The target is stage III sporulation protein AH from Lysinibacillus, possibly a single domain of it.

Target sequence: MMITENIMGQRYQQLIDILAKRCNRFAFVENRQLMENEELRLAAVDELLAPIKNQLIARKVQNEWETTTLGENTAFVYYFLLNDTTAQFLKERSDSLFGWNTPELPEDLMFYEDEQCLLAACSHEGFFWVDEKVWDRFFIKLKISLI

Starting minibinder: MSEELESYFREFKAIVEERFDDKADRLLKLLILFQLAEDDPDAYERLYKKYINDKEALAKVLEKMAQ

Structure prediction before any mutation:
Amino acid sequence: MMITENIMGQRYQQLIDILAKRCNRFAFVENRQLMENEELRLAAVDELLAPIKNQLIARKVQNEWETTTLGENTAFVYYFLLNDTTAQFLKERSDSLFGWNTPELPEDLMFYEDEQCLLAACSHEGFFWVDEKVWDRFFIKLKISLI
Amino acid sequence: MSEELESYFREFKAIVEERFDDKADRLLKLLILFQLAEDDPDAYERLYKKYINDKEALAKVLEKMAQ
Repeated sequence: MMITENIMGQRYQQLIDILAKRCNRFAFVENRQLMENEELRLAAVDELLAPIKNQLIARKVQNEWETTTLGENTAFVYYFLLNDTTAQFLKERSDSLFGWNTPELPEDLMFYEDEQCLLAACSHEGFFWVDEKVWDRFFIKLKISLI
Repeated sequence: MSEELESYFREFKAIVEERFDDKADRLLKLLILFQLAEDDPDAYERLYKKYINDKEALAKVLEKMAQ
């Protein structure tokens, strides 16, 4: 299901809190094509991410992620543990879901339960996606579809 | 018990969909209700029983969810 409304302010805070109870990983992206100077950009990103450095699972070089395929070009995809510490970081660094966008922040915030993506933002296109089947499993205790 | 909670959620979902048009607003309201059912099933059941026969009062309560 695609949603074109940004989630902002207190609603953003509530969304992160809810996702942190269900998801155990999140990710965002540094697209190399958007960098004027890669060395300087990565150094700035390293400084930005310093508070959650110990929660980093991996930085992978990829040509695709949940909302995007680059073909021959690549991006750095950062994967983190989602816990109280990193959830607080996500709430402090942006006041909105689509606020995760270059150049102020890494772009395209994505949330996972293990390997399953529950929510993926495409901030520069102004939408986010939720997998209805994954969300159905999210409510497995109640056995009720959201949609 | 779980069939009862499923029944309550289906009725909440129907009212949320009837009274609110914004997809993001609907999503957040349903996530909040689900989280209440997990964290405090007794409070969730009391909410259902208190308001299910008064749709206007329930809509006002749901309106305040996801501010």

All structures and outcomes here come from computational prediction, not from measurement.

In this binder, D21S is predicted to reduce binding. Asp21 sits in a loop and makes no steady contact with the target, yet the serine mutant has no reliable docked position. The contacts do not explain this, and the starting sequence remains the working design.

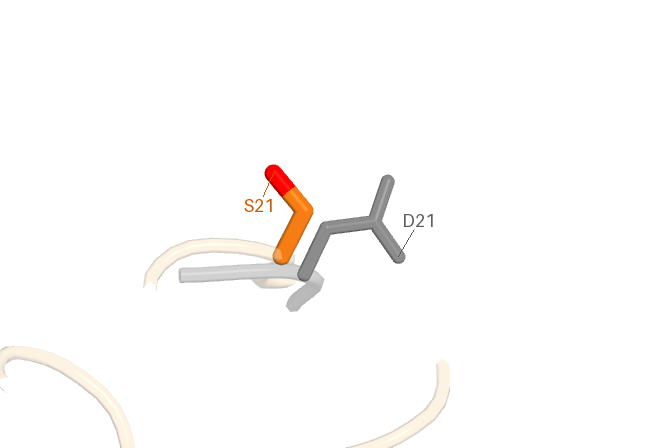
D21S, with no target residue near enough to draw; close-ups show the old side chain in gray, the new one in orange and target residues in blue. These views use one predicted model apiece and draw its polar contacts as dashes; a bond that most other predictions lack is treated as absent in the text.

All told, the F34M mutant is predicted to bind much more strongly. Phe34, in helix 2, rests against the target's Phe139 and Leu142. Methionine keeps Phe139 and trades Leu142 for Ile144 and Leu146, while the binder's Ser2 picks up Leu142. A flexible hydrophobic chain may fit this greasy patch better than a rigid ring. F34M enters the working design.

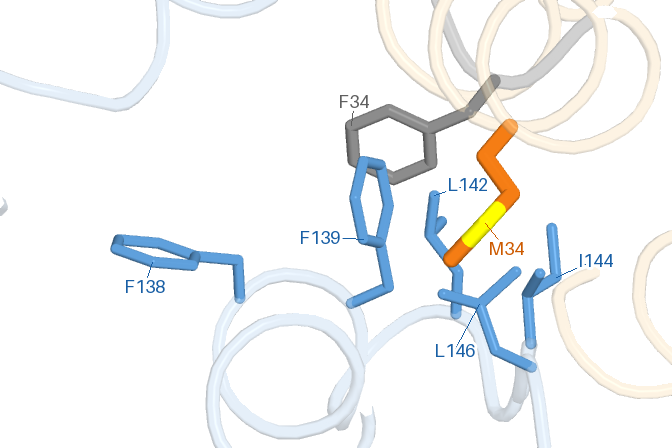
F34M with target Phe138, Phe139, Leu142, Ile144 and Leu146.

K23Q, in helix 2 of the binder, favors binding in the model. Lysine and glutamine both lie against the target's Ile3, so the contacts offer no clear reason, though a neutral side chain may be more comfortable beside a hydrophobic one. The working design now carries F34M and K23Q.

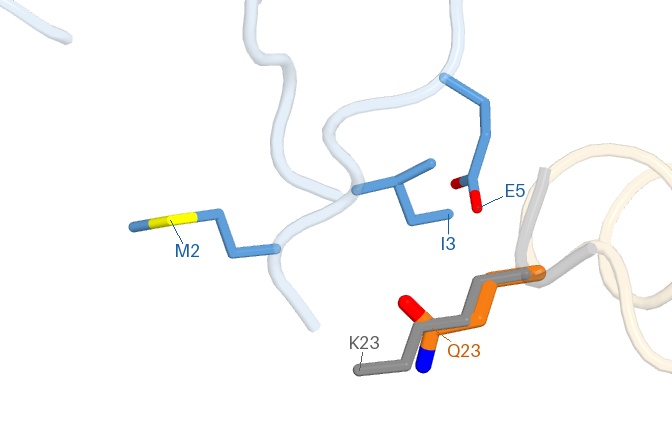
K23Q with target Met2, Ile3 and Glu5.

Predicted binding after L31Q: greatly reduced. Leu31, in helix 2, nestles against the target's Ile18, Trp135 and Leu146, whereas the mutant cannot be placed with confidence. Burying a polar amide among these nonpolar side chains is probably costly. Leucine stays.

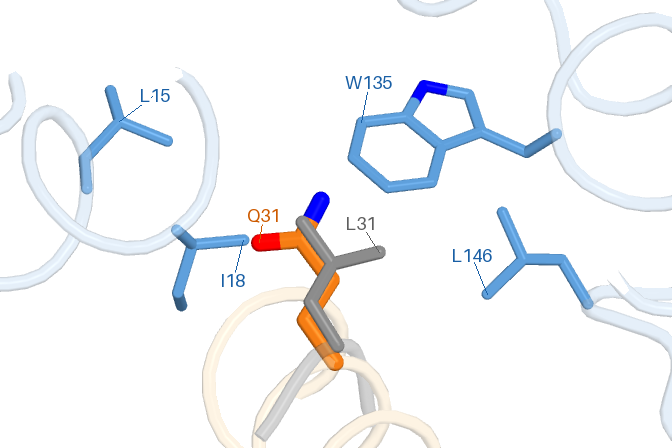
L31Q, overlaid on the earlier pose, with target Leu15, Ile18, Trp135 and Leu146.

In this binder, K13F sharply reduces predicted binding. Lys13, in helix 1, hydrogen-bonds to the backbone of the target's Leu146 and Ile147. Phenylalanine's ring cannot make such bonds, which may contribute to the mutant's uncertain placement. The replacement is dropped.

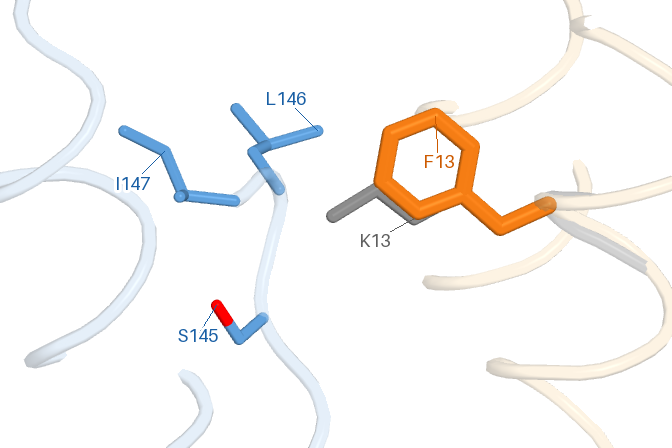
K13F, overlaid on the earlier pose, with target Ser145, Leu146 and Ile147.

Overall, the A66I mutant is expected to bind more weakly. Ala66, in the binder's tail, only grazes the target's Arg11 and Gln14. Isoleucine makes fuller contact with Arg11, but a branched hydrophobic group may gain little beside a charged residue. Alanine is kept.

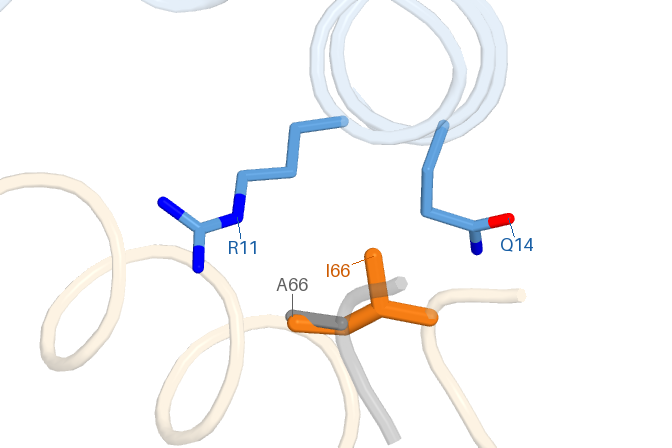
A66I with target Arg11 and Gln14.

D25N, in helix 2, disfavors binding in the model. Asp25 forms a salt bridge with the target's Arg11, and the similarly sized but neutral asparagine merely leans on it. The lost charge pairing is the likely cost, although helix 1 contacts also rearrange. The working design retains aspartate.

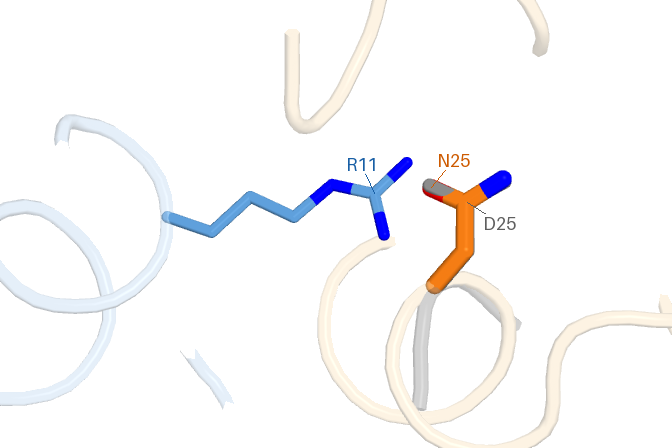
D25N with target Arg11.

Predicted binding after E38L: reduced. Glu38, in helix 2, forms a salt bridge with the target's Arg22 while lying against Phe139 and Leu142. Leucine touches Phe138, Lys141 and Leu142, but this packing apparently does not make up for the missing salt bridge. Glutamate stays.

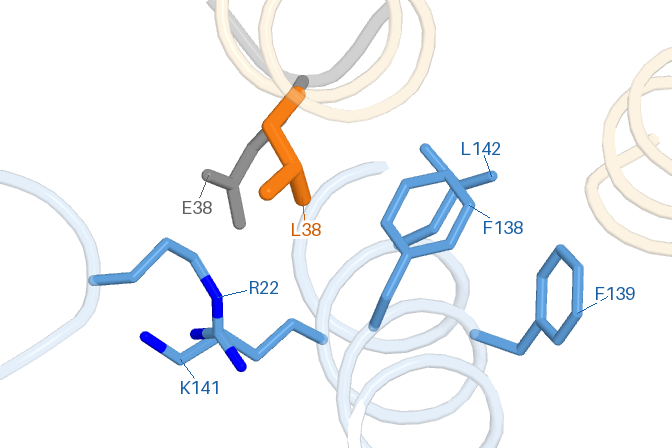
E38L with target Arg22, Phe138, Phe139, Lys141 and Leu142.

In this binder, L30F is computed to weaken binding greatly. Leu30, in helix 2, touches the target's Leu146. Phenylalanine finds no steady partner, and the binder's Leu28 loses its hold on target Leu15. The ring may be the wrong shape for this spot, and it is not adopted.

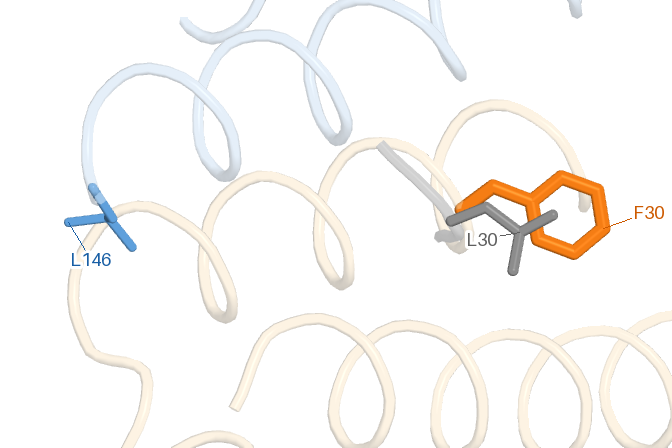
L30F with target Leu146.

All told, the D22I mutant is predicted to bind far more weakly. The binder's Asp22 lies in the loop before helix 2, against the target's like-charged Glu5. Isoleucine removes that apparent repulsion, yet no dependable complex emerges. Aspartate may matter for the loop's shape, since it often caps the start of a helix, and it is retained.

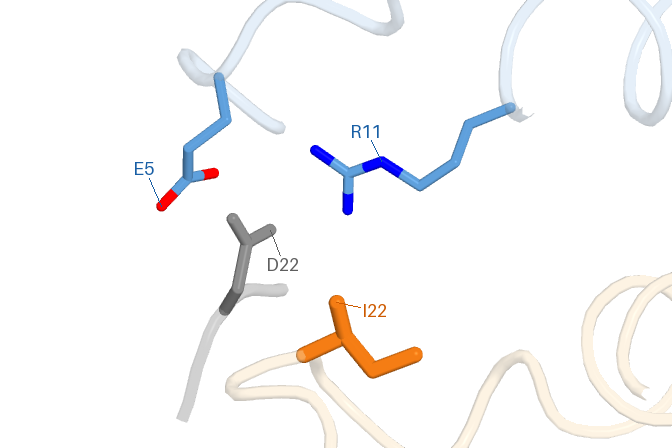
D22I, overlaid on the earlier pose, with target Glu5 and Arg11.

D21S, now combined with F34M and K23Q, favors binding in the model. Neither aspartate nor serine steadily touches the target. In helix 1, Ser2 moves from target Leu142 to Lys143 and Glu6 gains Phe139, but the same shifts accompany D25N and E38L, so they do not explain the gain. The contrast with the earlier D21S mutant suggests an indirect effect that depends on the surrounding sequence. D21S joins the working design.

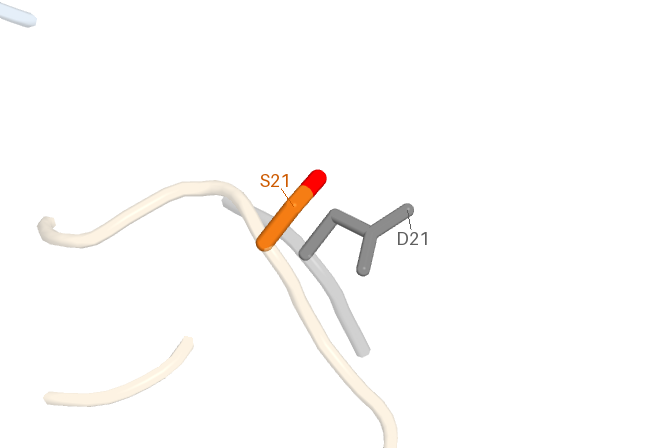
D21S, with no target residue close enough to be drawn.

Predicted binding after E3D: essentially unchanged. Glu3, at the start of helix 1, only brushes the target's Lys143, while the shorter aspartate forms a salt bridge with it. Such a pair at the rim may be too exposed to water to add much. Glutamate is kept.

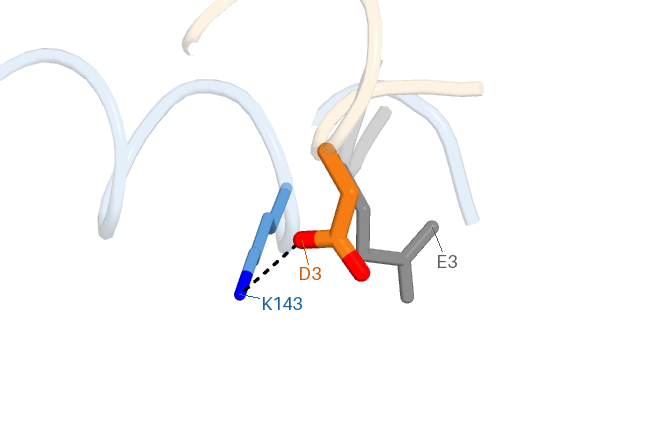
E3D with target Lys143.

In this binder, L30T greatly reduces predicted binding. Leu30 now rests on the target's Trp135. The smaller, more polar threonine has no lasting contact, and the binder's Phe9 also lets go of Trp135. Together with L30F, this suggests that leucine's size and shape matter, and the working design keeps it.

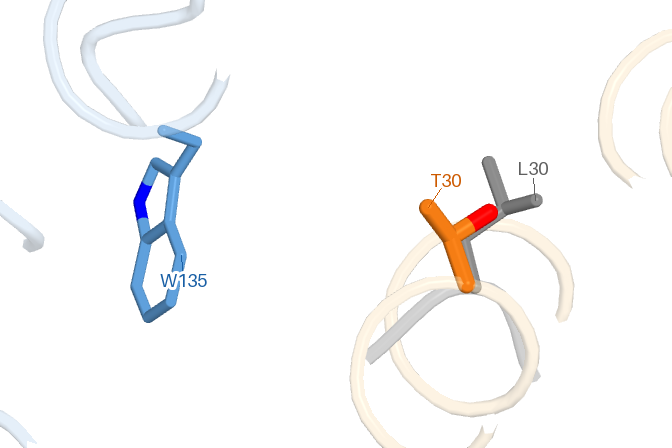
L30T with target Trp135.

Overall, the K13Y mutant is expected to bind much more weakly. In the current working design, Lys13 only skims the target's Trp135. Tyrosine settles against Leu146, while the binder's Ser2 loses target Lys143 and its Glu6 loses Phe139. Since neither aromatic replacement is tolerated, a bulky ring here may disturb how helix 1 sits. Lysine stays.

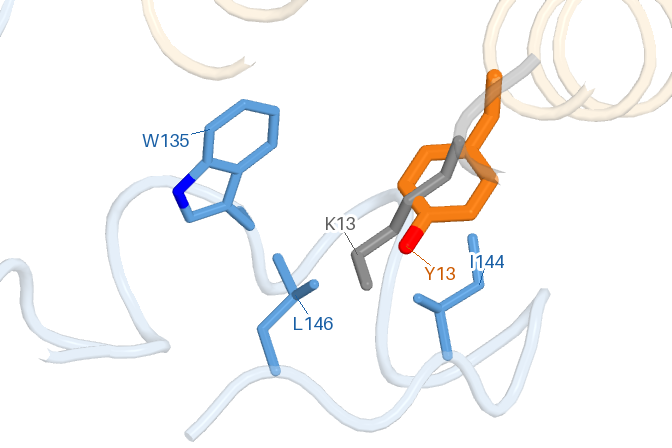
K13Y with target Trp135, Ile144 and Leu146.

Q35R, in helix 2, strongly disfavors binding in the model. Gln35 lies against the target's Lys21, whereas the arginine mutant has no well-defined placement. A positive charge facing target Lys21 and its neighbor Arg22 is probably repelled. The replacement is left out.

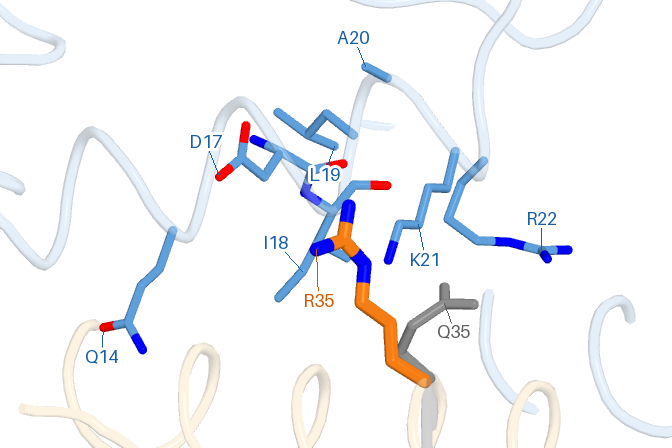
Q35R, overlaid on the earlier pose, with target Gln14, Asp17, Ile18, Leu19, Ala20, Lys21 and Arg22.

Predicted binding after Q35K: greatly reduced. Lysine likewise replaces glutamine's contact with target Lys21 and leaves the complex uncertain. The shared result of two differently shaped basic side chains points to charge as the cause. Glutamine is retained.

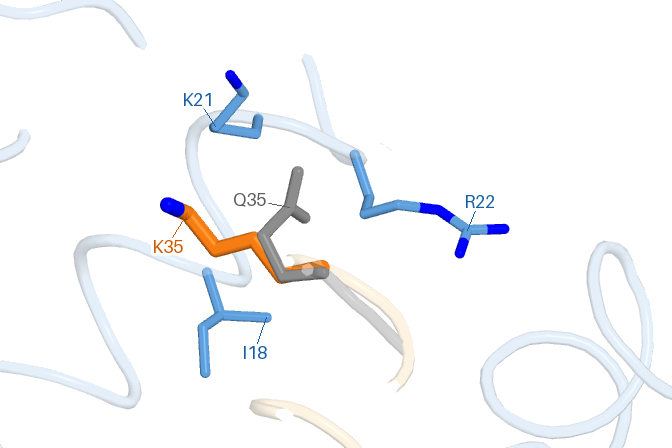
Q35K with target Ile18, Lys21 and Arg22.

The best design overall carries D21S, K23Q and F34M. It is predicted to bind far better than the starting sequence, with a confidently modelled interface.

Final sequence: MSEELESYFREFKAIVEERFSDQADRLLKLLILMQLAEDDPDAYERLYKKYINDKEALAKVLEKMAQ

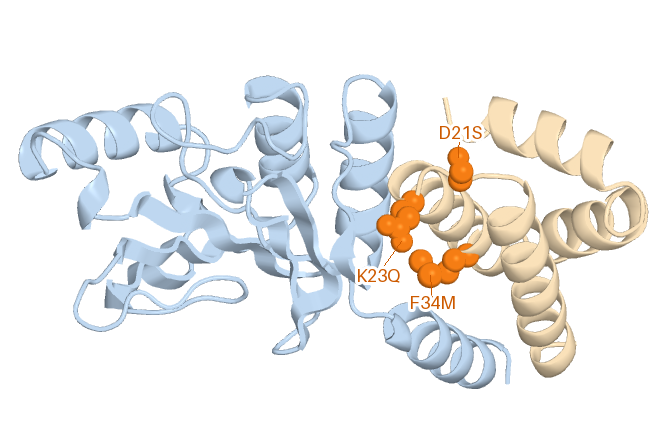
The final complex, with the target in pale blue, the binder in pale orange and side chains that differ from the start as orange spheres.

The predictions favor a binder whose helix 2 presents aliphatic side chains to the target's hydrophobic surface. In the final model, binder Leu27, Leu30, Leu31 and Met34 gather around target Trp135, with Leu27 also reaching Ile3, Phe128 and Val130, Leu31 reaching Ile18, and Met34 reaching Phe138 and Arg22. Phe9 adds packing from helix 1, against target Trp135 and Phe139. Leucine is preferred at binder positions 30 and 31, and methionine over phenylalanine at 34.

Around this core, the predictions favor acidic or neutral partners for the target's basic residues: binder Glu38 for Arg22, and Asp39 and Gln35 for Lys21. Aspartate is also preferred at 25, where it pairs with target Arg11 in earlier models. At the start of helix 2, the binder does best with Asp22 and Gln23, and with Ser21 once Gln23 and Met34 are present.

The changes to avoid, according to these models, are positive charge at binder position 35, aromatic rings at 13 or 30, polar side chains at 30 or 31, loss of the acid at 22, 25 or 38, and isoleucine at 66.